# Mutations in a nanobody designed against glyoxalase

The starting design was a 117-residue nanobody (VHH) that could not be placed reliably on its target, glyoxalase. All structures and binding outcomes described here were computed, and none was measured.

Target sequence: MSTDGIQGFCVETRNYGATAAFWRSFGFRAVLETDHGSGQWQHPAGGPYVFIVERHDGDPRTYPVLGVPDAAAFSPAREPDFAQPFTPQHWGVTQAFVRDPDGRYVSLEAPLPEGAGAGHGGHGGPSGASAHQGSGHHA

Starting nanobody: EVQLVESGGGLVQPGGSLTLSCAASGFTISNATLAWYRQAPGKKRELVAYIFIGGDKLYMKSVKGRFTISRDNAKNSVYLQMNSLRAEDTAVYYCAAIDLATSTKYWGQGTLVTVSS

Residues are numbered sequentially along each chain, without an antibody numbering scheme. Each step mutated the baseline, the best nanobody so far, and was compared with it.

## Step 1: Thr33Val, Leu58Ile and Ile98Pro

These mutations fell in CDR1, CDR2 and CDR3, respectively, at residues with no assignable contacts. The variant was predicted to bind more weakly and was dropped. It also lacked a reliable placement, so contacts could not explain the difference.

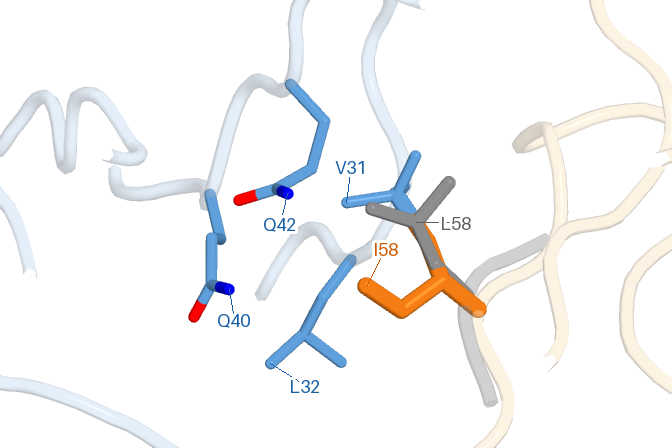
Leu58Ile near target Val31, Leu32, Gln40 and Gln42, with the old binder laid onto the new pose (old side chain gray, new one orange, target residues blue). Throughout, dashed lines are the polar contacts of just the one model drawn; the text goes by what most predictions agree on, which may be fewer bonds.

## Step 2: Ser103Ala

Ser103 in CDR3, still without a defined partner, lost its hydroxyl. Predicted binding became tighter, and this design became the baseline. The nanobody now took a definite position, with Ala103 against target Pro88. A methyl group probably suited the nonpolar proline ring better than a hydroxyl, which is costly to remove from water.

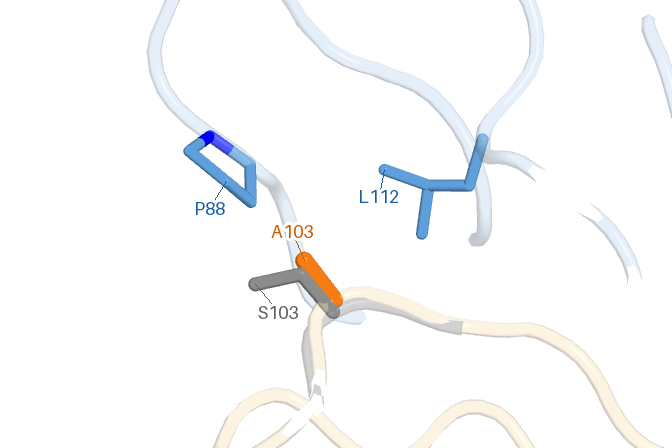
Ser103Ala with target Pro88 and Leu112.

## Step 3: Thr104Asn

The next CDR3 residue, Thr104, rested against target Glu114. With asparagine there, the nanobody was predicted to bind far more weakly, so threonine stayed. The complex was no longer well defined. Threonine's branched side chain favors an extended backbone and may have held this stretch in a shape that fitted the target.

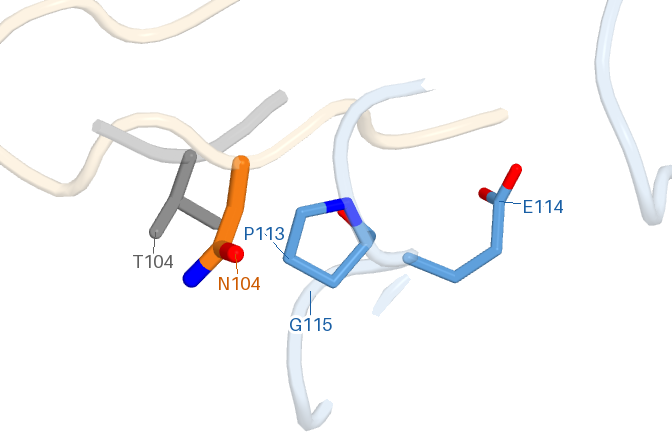
Thr104Asn with target Pro113, Glu114 and Gly115.

## Step 4: Leu34Met and Leu58Ala

Leu34 in CDR1 had no consistent partner, while Leu58 in CDR2 lay against target Leu32, Thr34 and Gln133. The double mutant was predicted to bind more tightly, and both mutations were kept.

Met34 stayed out of the interface, and Ala58 still met target Leu32 and Thr34. The backbone of neighboring binder Lys57 gained a hydrogen bond to target Asp35. A shorter side chain at 58 may have let CDR2 approach the target strand, although neither mutation was tested alone.

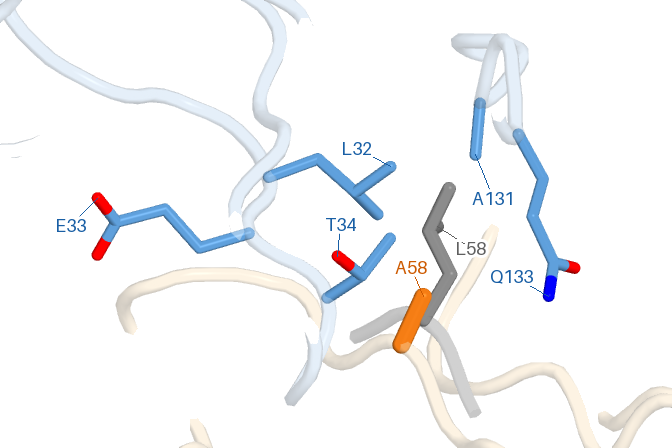
Leu58Ala with target Leu32, Glu33, Thr34 and Gln133.

## Step 5: Asp56Glu

Asp56 in CDR2 touched and hydrogen-bonded to target His36, but sat near the like charge of target Asp35. Lengthening it to glutamate left predicted binding about the same, and the baseline stood.

Glu56 avoided the close charge pairing and still touched target His36, but without the hydrogen bond, so the two effects may have cancelled. Binder Arg45 and Trp107 also gained contact with target His120, to no evident net benefit.

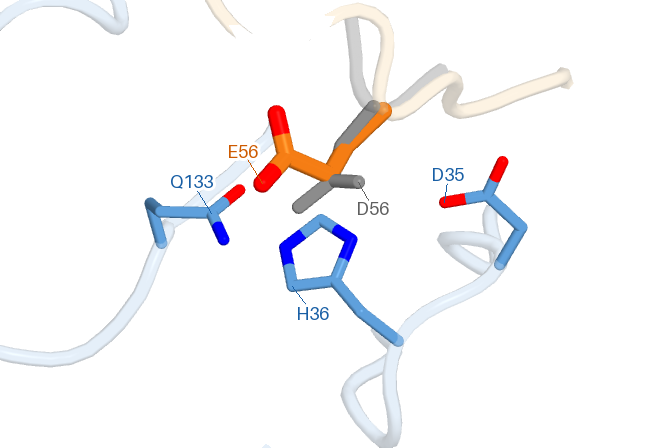
Asp56Glu with target Asp35, His36 and Gln133.

## Step 6: Gly54Asp and Asp56Glu

Binder Asp56, beside target Asp35 and His36, again became glutamate, while Gly54, a CDR2 residue with no lasting contact, became aspartate. The pair weakened predicted binding and was discarded.

Glu56 touched target His36, Asp54 found no partner, and binder Lys57 lost its backbone hydrogen bond to target Asp35. Since Asp56Glu alone had been neutral, Gly54Asp was the likely cause. It may have restricted the loop or added unwelcome charge near an acidic part of the target.

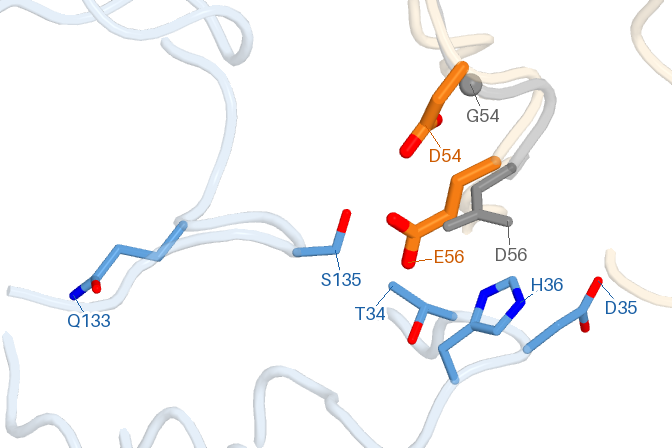
Gly54Asp and Asp56Glu with target Thr34, Asp35, His36 and Ser135.

## Step 7: Thr33Ile and Ile98Val

Thr33 in CDR1 hydrogen-bonded to the backbone of target His90, and Ile98 in CDR3 covered target His90, Trp91 and Gly92. Mutating both gave a design predicted to bind far more weakly, and neither change was retained. The variant had no dependable position on the target. Removing a hydroxyl and trimming a nonpolar side chain probably loosened the hold on this patch, in unknown shares.

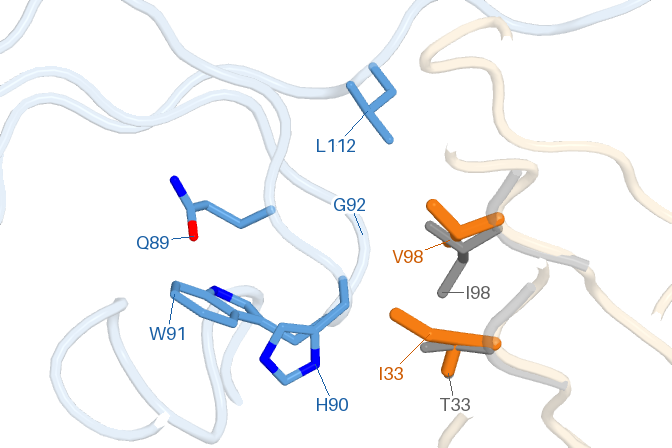
Thr33Ile and Ile98Val with target Gln89, His90, Trp91 and Gly92.

## Step 8: Phe52Ala, Asp56Glu and Ala101Glu

In CDR2, Phe52 lay against target His90 and Gln133, and Asp56 bonded to target His36 near Asp35. Ala101 in CDR3 had no regular partner. The triple mutant was predicted to bind more tightly and became the baseline.

Ala52 only grazed target His90, while Glu56 contacted target Thr34 and His36 and hydrogen-bonded to the threonine. Glu101 made no lasting contact, and binder Tyr50 lost a hydrogen bond to the backbone of target Trp91. Removing the phenyl ring may have let CDR2 settle where the previously neutral glutamate became useful, but the gain could not be assigned to one mutation.

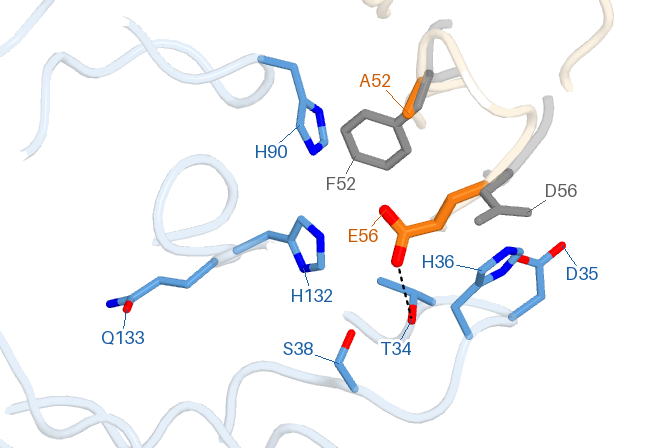
Phe52Ala and Asp56Glu with target Thr34, Asp35, His36, His90 and Gln133.

## Step 9: Tyr50Val and Lys57Glu

Within CDR2, Tyr50 now only brushed target Thr34, and Lys57 bonded through its backbone to target Asp35. Predicted binding was much weaker after the two mutations, which were dropped. No trustworthy complex remained. Glutamate could in principle make the same backbone bonds, so repulsion from target Glu33 and Asp35 was one plausible cause, and loss of support from the bulky tyrosine was another.

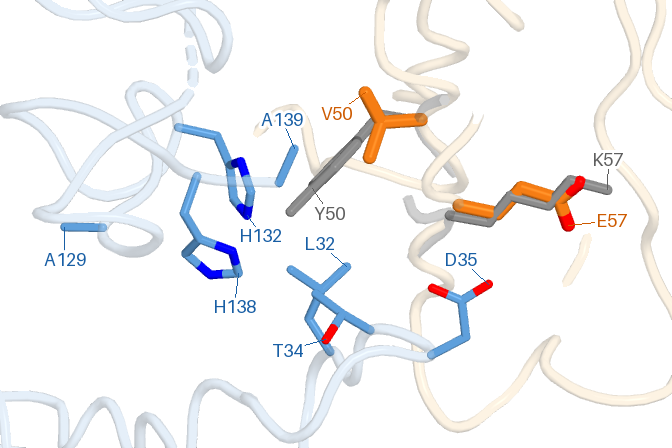
Tyr50Val and Lys57Glu with target Leu32, Thr34 and Asp35.

## Step 10: Tyr50Gln and Ala58Arg

Binder Tyr50, in light contact with target Thr34, was next mutated along with Ala58, which sat against target Leu32 and Thr34. This variant too was predicted to bind far more weakly and was set aside. Its placement was uncertain. Arginine may have been too large for the space alanine occupied, although the loss of Tyr50, shared with step 9, could also have been responsible.

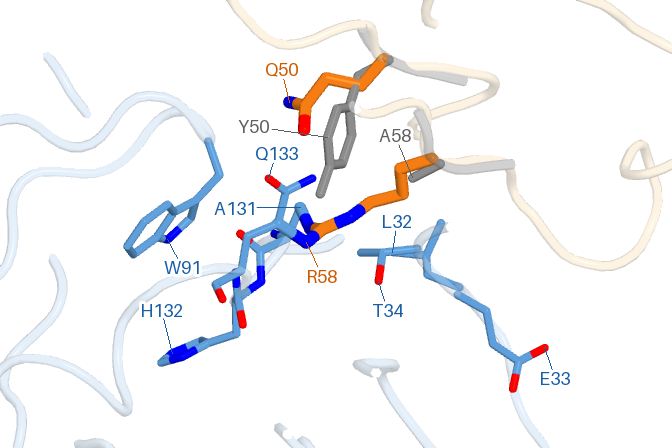
Tyr50Gln and Ala58Arg with target Leu32, Glu33, Thr34 and Trp91.

## Step 11: Glu56Asn and Ala58Met

Binder Glu56 hydrogen-bonded to target Thr34 and touched His36, while binder Ala58 met target Leu32 and Thr34. Replacing them caused a large fall in predicted binding, and the baseline was unchanged.

Asn56 reached only target His36, whereas Met58 spread across target Leu32, Glu33 and Thr34. The shorter residue at 56 had given up a hydrogen bond, and the longer one at 58 may have crowded the strand despite touching more of it.

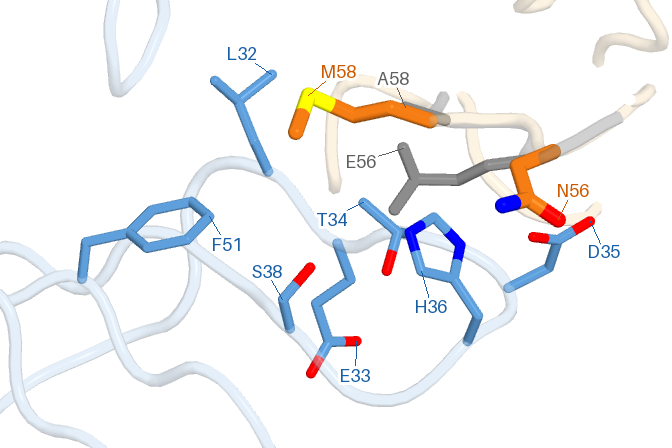
Glu56Asn and Ala58Met with target Leu32, Glu33, Thr34 and His36.

## Step 12: Ala103Thr

Binder Ala103, resting on target Pro88, was enlarged to threonine. The mutant was predicted to bind more weakly, so alanine remained. Thr103 still touched the proline. Together with step 2, this suggested that the site preferred a small nonpolar side chain to one carrying a hydroxyl.

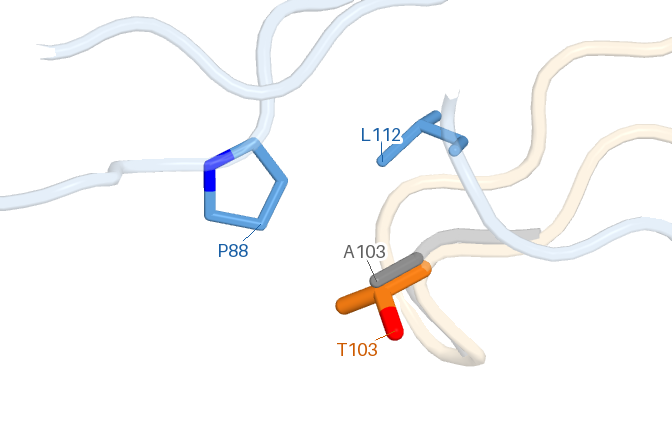
Ala103Thr with target Pro88 and Leu112.

## Step 13: Thr33Ile

Binder Thr33, now hydrogen-bonded to both the backbone and the side chain of target His90, was mutated alone. Isoleucine made predicted binding far weaker and was not kept.

Ile33 touched target His90 but had no hydroxyl to bond with it. Binder Glu56, Ile98 and Leu100 also lost their packing against target Thr34, His90 and Gln89, respectively. The threonine hydroxyl therefore seemed to align the wider interface, and its removal could explain much of step 7.

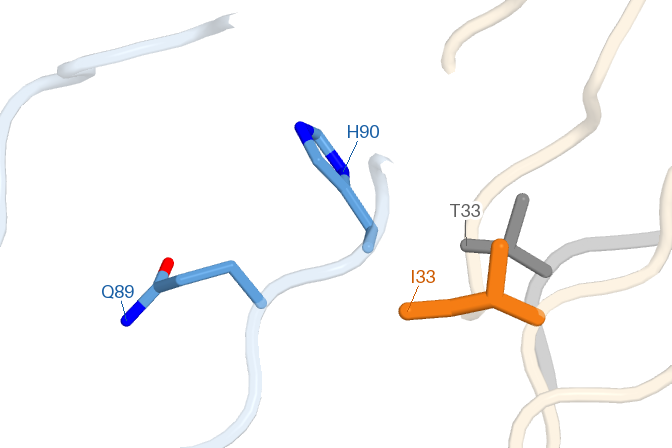
Thr33Ile with target Gln89 and His90.

## Step 14: Ile29Phe and Met34Leu

Neither Ile29 nor Met34 in CDR1 consistently reached the target. With phenylalanine at 29 and the original leucine at 34, the nanobody was predicted to bind about as tightly as before, and the baseline was retained. Both new residues stayed off the interface, and binder Glu56 lost its packing against target Thr34. The tolerance of Leu34 hinted that Leu58Ala had mattered more in step 4, though Phe29 could have masked a cost.

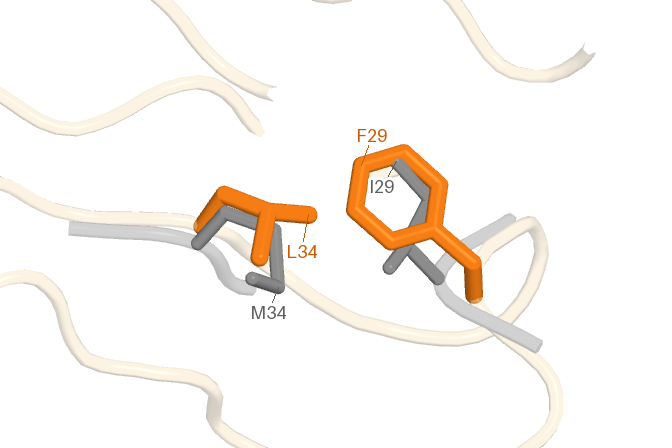
Ile29Phe and Met34Leu, with no target residue near enough to be drawn.

## Step 15: Thr33Ala and Ala103Pro

These mutations replaced binder Thr33, which hydrogen-bonded to target His90, and binder Ala103, which lay on target Pro88. Far weaker binding was predicted, and both were rejected. The nanobody could no longer be placed with confidence. Losing the Thr33 hydroxyl may have been enough, as in step 13, and proline may also have distorted the CDR3 backbone.

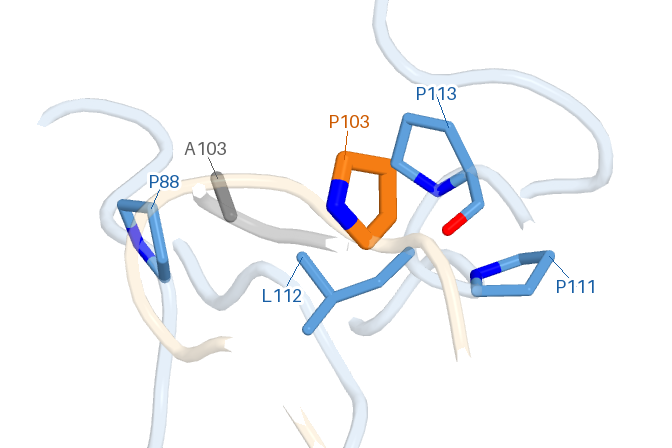
Ala103Pro with target Pro88, Pro111, Leu112 and Pro113, the variant laid onto the earlier design's pose.

## Step 16: Ile29Phe and Ile53Pro

Ile29Phe in CDR1 was paired with Ile53Pro in CDR2, and neither isoleucine had a persistent target contact. The resulting design was predicted to bind more tightly and became the baseline.

Neither new residue engaged the target, so direct contacts did not explain the gain. Proline may have stiffened CDR2 in a useful shape, or phenylalanine may have improved packing within the nanobody.

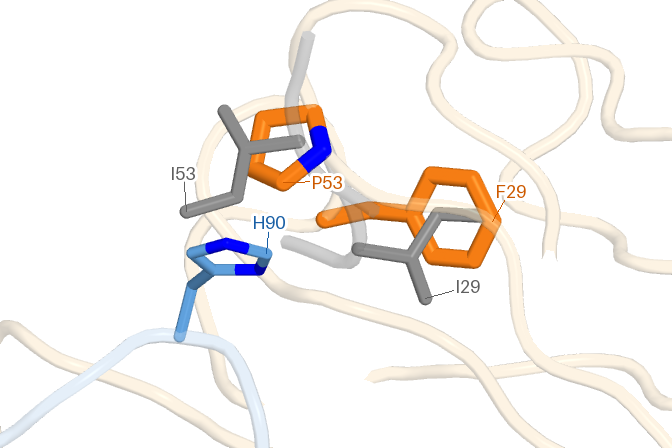
Ile29Phe and Ile53Pro with target His90.

## Step 17: Phe29Ile and Ala103Ser

Binder Phe29, off the interface, and Ala103, against target Pro88, were returned to their starting identities. The reversions weakened predicted binding and were not adopted.

Ile29 had no regular partner, and Ser103 still met target Pro88. Binder Thr33 gained packing against target His90, while binder Arg45 lost its packing against target His120. The result fitted the preference for alanine seen in steps 2 and 12, although position 29 may have contributed.

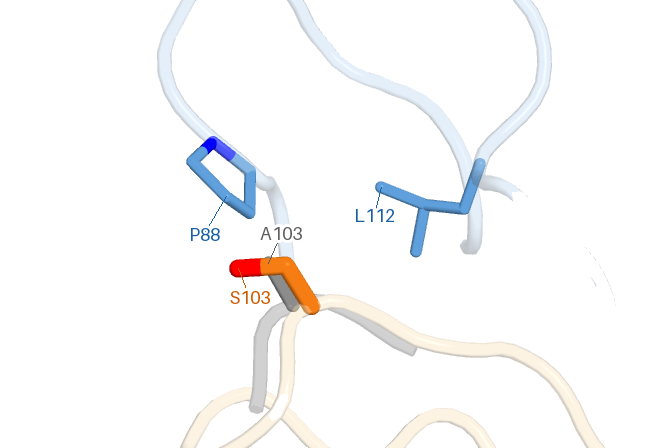
Ala103Ser with target Pro88 and Leu112.

## The final design

The best design came from step 16 and was predicted to bind far more tightly than the start, with a confidently modelled interface. It carried Ile29Phe, Leu34Met, Phe52Ala, Ile53Pro, Asp56Glu, Leu58Ala, Ala101Glu and Ser103Ala.

Final nanobody: EVQLVESGGGLVQPGGSLTLSCAASGFTFSNATMAWYRQAPGKKRELVAYIAPGGEKAYMKSVKGRFTISRDNAKNSVYLQMNSLRAEDTAVYYCAAIDLETATKYWGQGTLVTVSS

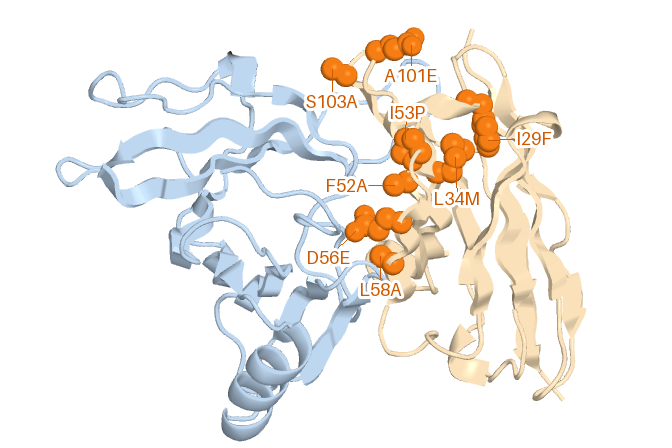
The final complex, with the target pale blue, the binder pale orange and the side chains that differ from the start as orange spheres.

## What the predictions favored

Along target residues 30 to 36, the predictions favored close backbone pairing, with binder Lys57, Tyr59 and Lys61 bonded to target Asp35, Glu33 and Val31, respectively. Binder Lys64 added a salt bridge to target Glu33, and binder Leu47 touched target Leu32. The preferred CDR2 had small alanines at 52 and 58, proline at 53, and a glutamate at 56 long enough to reach target Thr34, His36 and Ser135. Designs with added acids at 54 or 57, long side chains at 58 or a replacement for Tyr50 fared worse, though all of this evidence came from combined mutations.

Around target Pro88 to Gly92, single mutations gave clearer guidance. The predictions favored a hydrogen-bonding threonine at binder position 33, facing target His90, and a small nonpolar alanine at 103, facing target Pro88. Nonpolar residues at 33 and hydroxyls at 103 were disfavored. Binder Ile98 and Leu100 supplied the surrounding nonpolar contact.

The target loop from Pro113 to His120 was held by backbone hydrogen bonds from binder Lys105 and by binder Arg45, Thr104, Tyr106 and Trp107. Only Thr104 was varied among these, and the predictions strongly favored its compact, branched side chain over asparagine beside target Glu114.